Researcher: A lone tryptophan lies on one strand of this site, among leucines and other aromatic rings. The target is an S24 family peptidase from Pasteurella multocida: NGEEDGGYFHIASDMLPHDIDTANLLAYLHLGDSMNPLFQDNDVLLINKLDKEIKMDFPFLLEFSGYSGVKKVSRNDFSNEYIIHSENKDFLPIYKPQNEVTIIGRVIWCSRFI

The starting nanobody is: QVQLQESGGGLVQPGGSLRLSCAASGSDFKIFIAGWYRQAPGKQREQVATINNDDRTRYADSVKGRFTISRDNAKNTVYLQMNSLKPEDTAVYYCNAFLLDSSGSGERSWGQGTQVTVSS

Co-folded model of the target and the binder:
């Protein structure tokens, strides 16, 4: 709802996907503006740890080189790299060898509390 | 409905320590992410520390190295150990948590707050 029309809203569905066992979920507090407008500062994201397959430009929780966070990921199997990019276009893509990046899981749900 | 109960606040001299606790009631709900936030008079509420269900933590720069967040899954409780307290740490401290039950129903909740005062 629009938090008396403008202050609050929910982005994700009210229910988890039917076949997701909560034992395989990880909650992550998203901070910063790199995924604006898709995910905003203080969003709670739920991560499916069983889904690490990079097929489409889905957002994933990942780690590399002292970084941990949520980004969109695609791959170049010719060069064996991941292309790690932000929804916010002010942030430039990062290219990393696939073996230097840990994919923790796919973001499947988002809740925003303001 | 889940309720969060904070405890452990009080008056302490500079350099002292306090341990805050935040307990969630509700047998089916488990804490998936929790945090401590604080609000001093006339200031906006700020995040102090967070911990999630894989024990990943974050700290505000102003408390890093002095405060430690932790959790006890069996007690459904989150703690904030505050060491080397400074007058600037004076605030009402609030617990916030996101909880899920086994069916995947989620709830986000705030505690009522506990006062921490650091004064000589």
């Amino acid at each position: 709802n629009g938090e008396e029309d403008g202050g609050y809203f929910h982005i994700a569905s009210d229910m988890l996907p039917h076949d997701i066992d909560t034992a395989n979920l990880l909650a992550y507090l998203h901070l910063g503006d790199s995924m604006n407008p898709l995910f905003q500062d203080n969003d709670v994201l739920l991560i499916n740890k069983l889904d690490k397959e990079i097929k489409m430009d889905f957002p994933f929780l990942l780690e590399f080189s002292g970084y941990s966070g949520v980004k969109k990921v695609s791959r170049n199997d010719f060069s064996n790299e991941y292309i790690i990019h932000s929804e916010n276009k002010d942030f430039l893509p990062i290219y990393k060898p696939q073996n230097e990046v840990t994919i923790i899981g796919r973001v499947i749900w988002c809740s925003r509390f303001i | 409905q889940v309720q969060l109960q904070e405890s452990g606040g009080g008056l302490v001299q500079p350099g002292g320590s306090l341990r805050l606790s935040c307990a969630a009631s509700g047998s089916d709900f488990k804490i998936f992410i929790a945090g401590w936030y604080r609000q001093a008079p006339g200031k906006q509420r700020e995040q102090v520390a967070t911990i999630n269900n894989d024990d990943r933590t974050r700290y505000a720069d102003s408390v890093k190295g002095r405060f430690t967040i932790s959790r006890d899954n069996a007690k459904n409780t989150v703690y904030l150990q505050m060491n080397s307290l400074k007058p600037e740490d004076t605030a009402v401290y609030y617990c916030n948590a996101f909880l899920l039950d086994s069916s995947g129903s989620g709830e986000r909740s705030w505690g009522q707050g506990t006062q921490v005062t650091v004064s000589s």

Modeller: Every structure and outcome here is computed, so binding is predicted, not measured. Numbering runs sequentially along each chain, without an antibody scheme. Swapped residues belong to the nanobody, and the partners they touch belong to the target.

Researcher: What about I33→M, D54→F and L100→E? I33 in CDR1 rests on target A27, Y28, L29 and V44, D54 in CDR2 on L26, and L100 in CDR3 on L46.

Modeller: The design scores far below the start, with no reliable pose. Putting a charge against target L46 may be costly, but the three swaps cannot be separated.

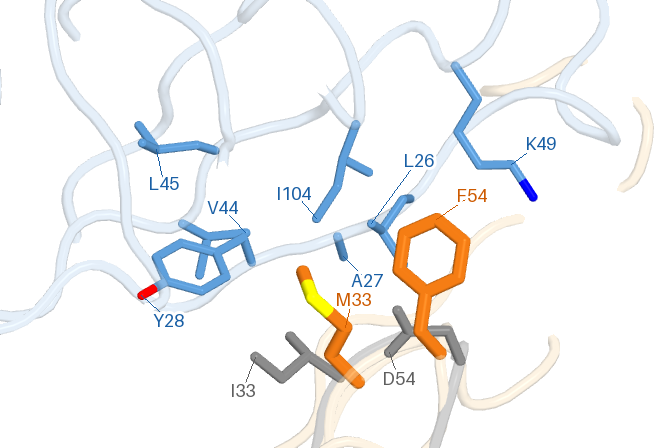
I33→M and D54→F laid onto the starting pose near target L26, A27 and V44, with old side chains gray, new ones orange and target residues blue. Here and below, any dashes link polar atoms that lie close in one sampled model; the text goes by what most predictions agree on, which may be fewer bonds.

Researcher: Take K30→E, R56→I and R58→N. K30 in CDR1 has no stable partner. In CDR2, R56 makes a salt bridge with target E63 and a hydrogen bond to S68, while R58 bonds to Y28 and the L29 backbone and leans on L31.

Modeller: This scores below the start, and the pose moves. E30 and I56 find no lasting contact, and N58 only grazes target L31. Losing the salt bridge is a plausible cause.

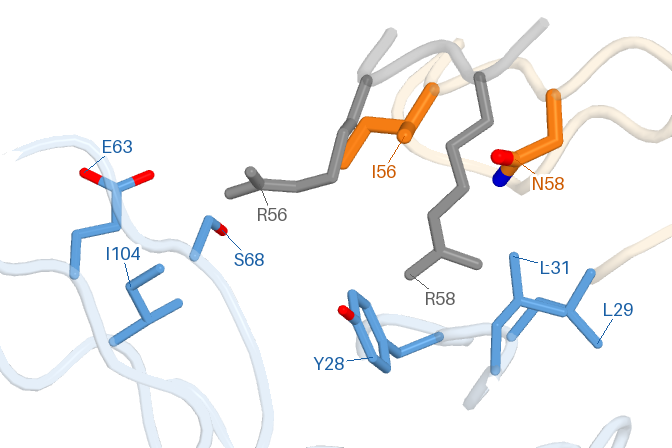
R58→N and R56→I near target Y28, L31, E63 and S68.

Researcher: And N53→L, D54→L and G104→Y? N53 in CDR2 hydrogen-bonds to the backbone of target L25 and A27. It and D54 touch L26, while G104 in CDR3 brushes T22.

Modeller: It scores far below the start, without a dependable pose. Leucine's side chain cannot replace the amide's hydrogen bonds, which may contribute.

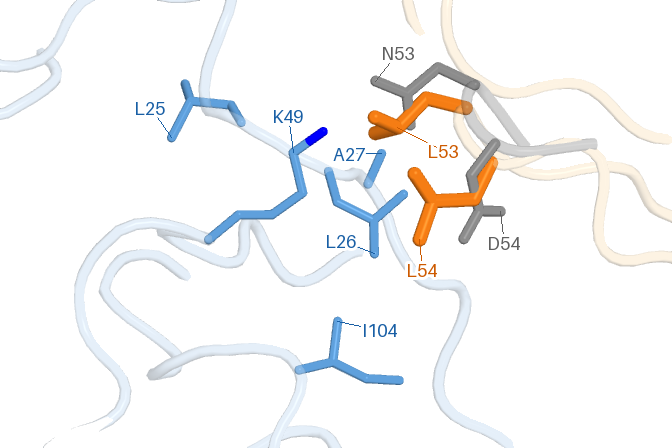
N53→L and D54→L laid onto the starting pose near target L25, L26 and A27.

Researcher: How about N52→L alone? This CDR2 asparagine bonds to the backbone of target A27.

Modeller: That scores below the start, and its placement is uncertain. Leucine is similar in size but nonpolar, so the missing hydrogen bond probably matters.

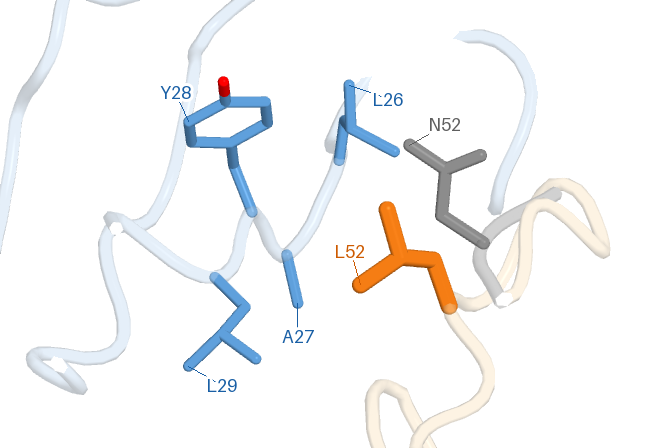
N52→L beside target A27 and Y28.

Researcher: Suppose N52→Q comes with G104→A and R108→K. Besides the contacts at 52 and 104, this involves R108 in CDR3, which bonds to the target N42 backbone and lies on V44 and F113.

Modeller: The result scores far below the start, with no trustworthy pose. Glutamine keeps the amide but may overreach, although either companion swap could be responsible.

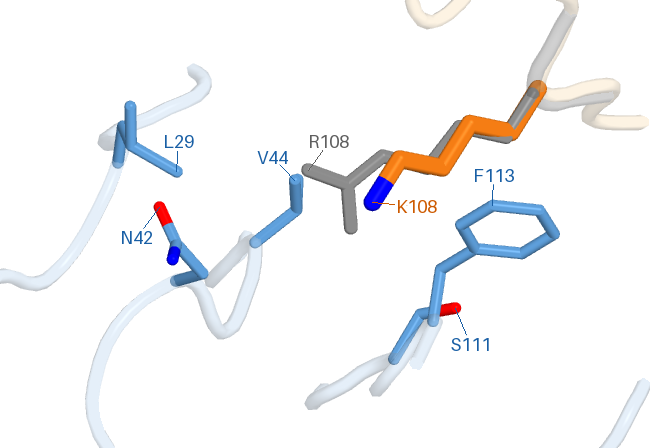
R108→K laid onto the starting pose near target N42, V44 and F113.

Researcher: What does R58→H do by itself, given the arginine's contacts with target Y28, L29 and L31?

Modeller: It scores above the start and becomes the current lead. H58 keeps only the packing on target L31, so the arginine's hydrogen bonds seem dispensable. Elsewhere, binder L100 reaches target F9, and binder R108 trades its N42 bond for backbone pairing with G7. The gain may come from CDR3 settling differently, which the local contacts do not explain.

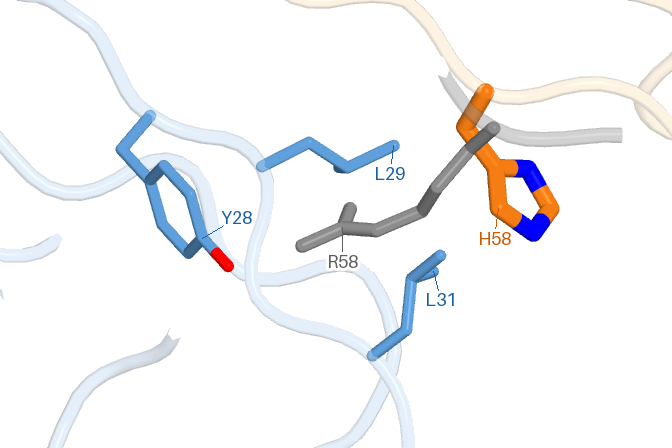
R58→H near target Y28, L29 and L31.

Researcher: Consider G104→M, G106→R and R108→G, all in CDR3. These now pair backbone to backbone with target I11, F9 and G7 respectively. R108 also bonds to S111 and touches F113.

Modeller: Together they score far below the current lead, and no clear pose emerges. Moving glycines around changes where a loop can bend, which might upset that pairing.

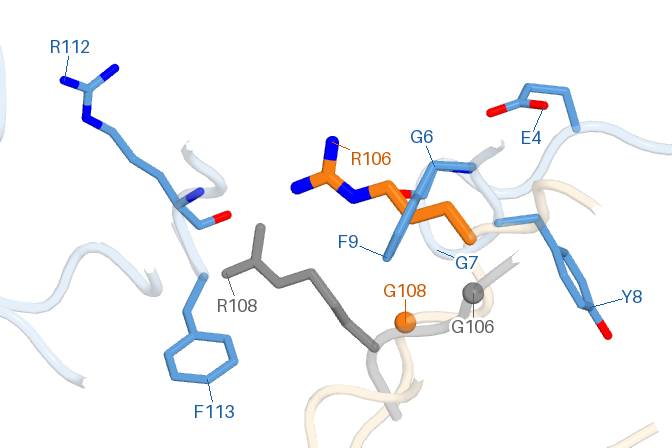
G106→R and R108→G laid onto the earlier pose near target G7, F9 and F113.

Researcher: And L100→S, G106→A and R108→L? L100 sits against target F9 and L46, and the other two pair with F9 and G7.

Modeller: This design scores far below the current lead and cannot be placed with confidence. Serine gives up hydrophobic surface, and alanine may crowd the backbone pairing, but neither is tested alone.

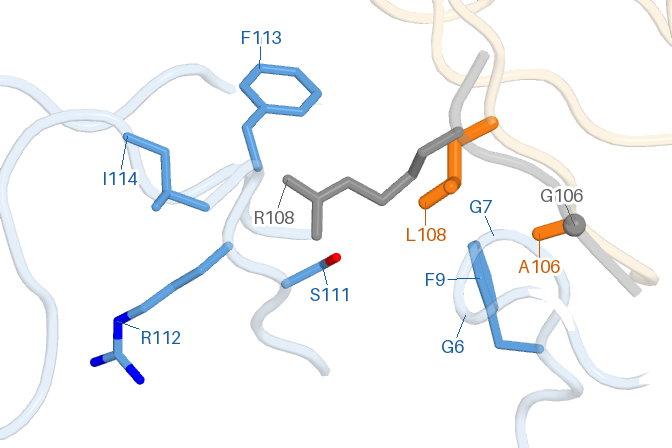
R108→L and G106→A laid onto the earlier pose near target G7, F9 and F113.

Researcher: What of N52→T, N53→T and D101→N? The asparagines hold the backbone of target L25 and A27, and D101 in CDR3 skims I20.

Modeller: Its score is far below the current lead's, with no settled pose. Threonine is polar, but shorter and branched, so it may miss backbone groups that asparagine reaches.

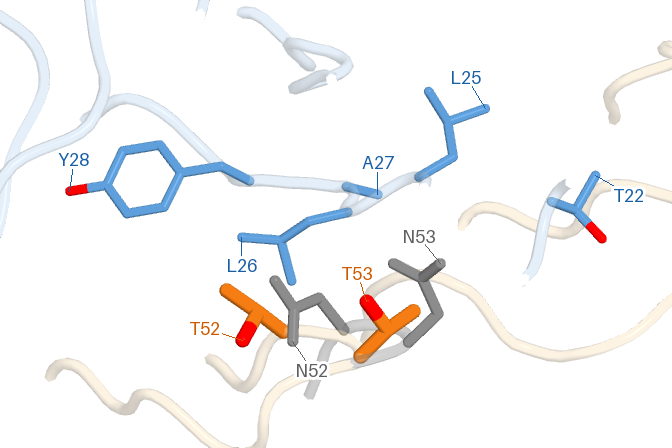
N53→T and N52→T near target L25, L26 and A27.

Researcher: Take L100→I, G106→A and R108→N, at the positions touching target F9, L46, G7, S111 and F113.

Modeller: That scores below the current lead, in a shifted pose. I100 moves to target L16, A106 pairs with D14 and touches W109, and N108 retains F113. The loop appears to lose its alignment with the target's G7 to I11 stretch, and the substitute contacts seem not to compensate.

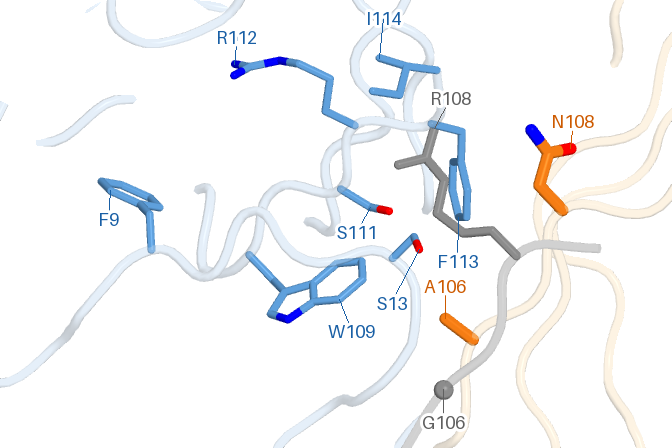
R108→N and G106→A near target F9, W109 and F113.

Researcher: What about N96→P, at the base of CDR3, where the asparagine touches target F113?

Modeller: Proline scores far below the current lead, leaving the pose unresolved. It lacks a backbone NH and restricts the chain, so it may distort the strand that launches CDR3.

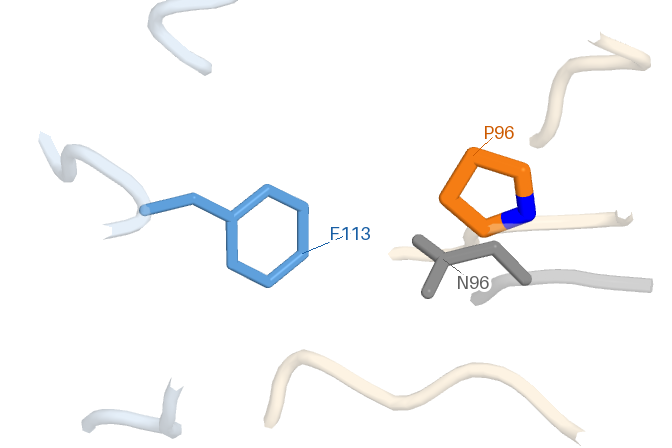
N96→P near target F113.

Researcher: Consider I33→L, E107→N and R108→K. I33 contacts target A27, L29 and V44, E107 in CDR3 lies on Y8, and R108 meets G7, S111 and F113.

Modeller: This scores above the current lead and replaces it, carrying all three swaps forward. L33 keeps target L29 and V44, N107 stays on Y8, and K108 keeps the G7 pairing while packing on F9. Binder V2 also gains a bond to target Y8. Removing a negative charge near the target's acidic E4 and D5 could help, though the credit cannot be divided.

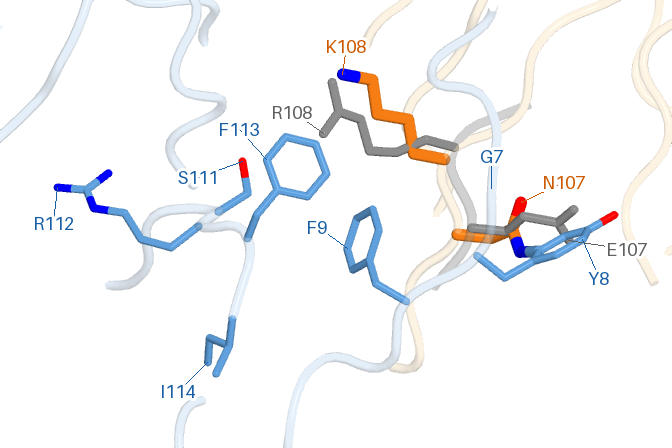
R108→K and E107→N near target G7, Y8 and F9.

Researcher: And N53→T, F98→W and N107→I? N53 bonds to target L25 and A27, and N107 touches Y8. F98 in CDR3 nestles among F9, A27, V44, L46 and W109, the site's tryptophan.

Modeller: The combination scores far below the current lead, with no convincing pose. A larger ring may overfill that hydrophobic hollow, and threonine may again miss the target backbone.

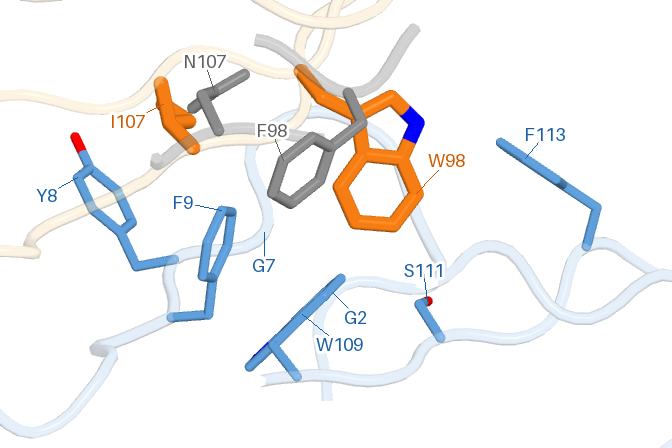
F98→W and N107→I near target Y8, F9 and W109.

Researcher: How do F32→Y, G104→K and S105→T fare? F32 in CDR1 rests on target T22 and L25. In CDR3, G104 now only brushes I11 and L16, and S105 has no regular partner.

Modeller: They score above the current lead, and this design takes over. Y32 keeps its packing and adds hydrogen bonds to target T22, as its new hydroxyl allows. K104 bonds through its backbone to target H10 and I11, lies along L16 and bonds to the H18 backbone. T105 touches Y8. Any of these could improve predicted binding, and position 104 evidently need not be glycine.

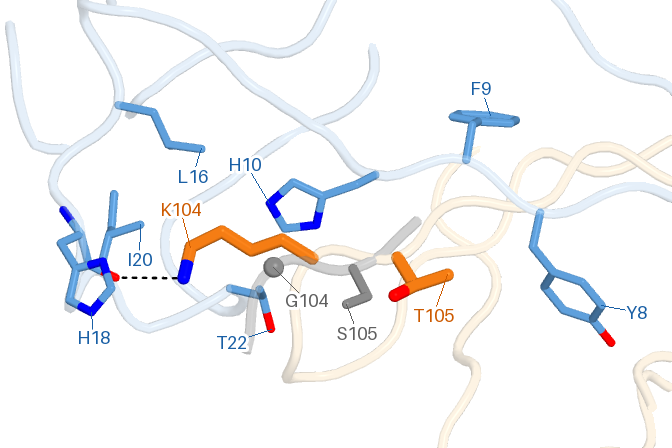
G104→K and S105→T near target Y8, H10, L16 and H18.

Researcher: What does N96→P do in this background, where the asparagine has no steady partner?

Modeller: It scores far below the current lead. P96 touches target F9, but the pose shifts, and binder Y32 loses its side-chain bond and packing with target T22. Both proline results suggest a backbone problem, whatever the asparagine touches.

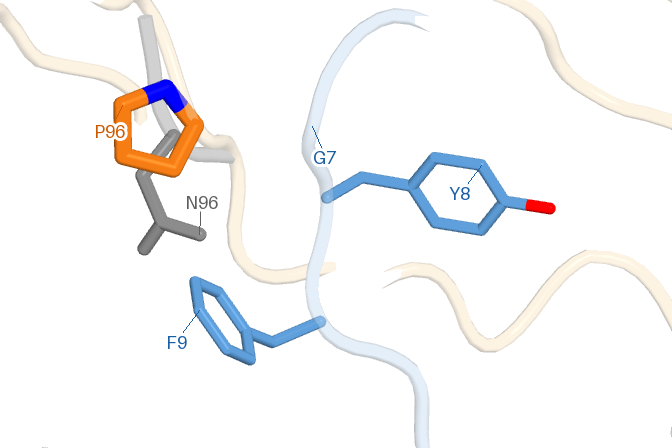
N96→P near target G7, Y8 and F9, with the earlier binder laid onto the new pose.

Researcher: Take L33→F, D54→Q and N107→G. L33 covers target L29 and V44, D54 touches L26, and N107 bonds to the G6 and G7 backbone while resting on Y8.

Modeller: Here the score is far below the current lead's. F33 adds target A27 and Q54 keeps L26, but G107 merely grazes F9. Binder T50 loses target L29, and binder F98 loses V44. The bulkier ring may displace its neighbours, while glycine gives up the asparagine's hold.

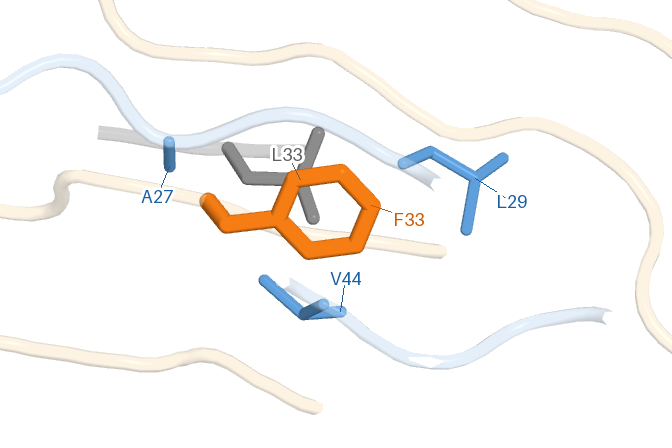
L33→F near target A27, L29 and V44.

Researcher: Which design comes out best overall?

Modeller: The one combining F32→Y, I33→L, R58→H, G104→K, S105→T, E107→N and R108→K. It scores far above the start, with a confident predicted interface: QVQLQESGGGLVQPGGSLRLSCAASGSDFKIYLAGWYRQAPGKQREQVATINNDDRTHYADSVKGRFTISRDNAKNTVYLQMNSLKPEDTAVYYCNAFLLDSSKTGNKSWGQGTQVTVSS

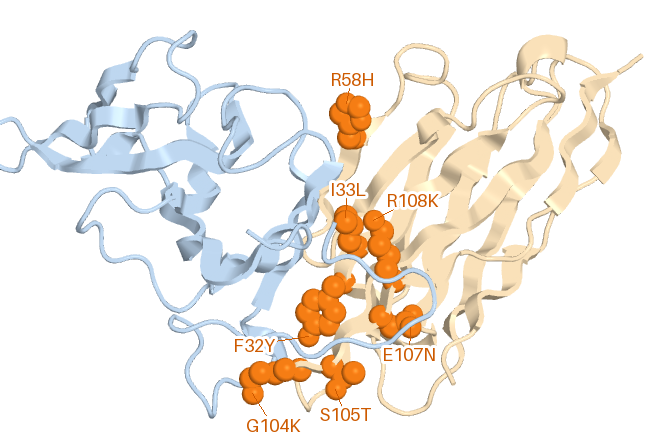
The whole final complex, with the target pale blue, the binder pale orange and the changed side chains as orange spheres.

Researcher: So what does this target want from a binder?

Modeller: The predictions favor asparagines at binder 52 and 53 to hydrogen-bond the target backbone at L25 and A27, with R56 facing target E63 and histidine at 58 against L31. They favor moderately sized hydrophobic residues, binder L33, F98 and L100, over the surface that includes target F9, I11, L29, V44 and W109, and tyrosine at 32 beside target T22. CDR3 does best running along target G6 to I11, with lysines at 104 and 108, glycine at 106 and asparagine at 107.

The clearest things to avoid are proline at 96 and leucine at 52. Larger rings at 33 or 98, polar residues at 100, and replacing N53, R56 or G106 also look unfavorable, though that evidence comes only from combined swaps.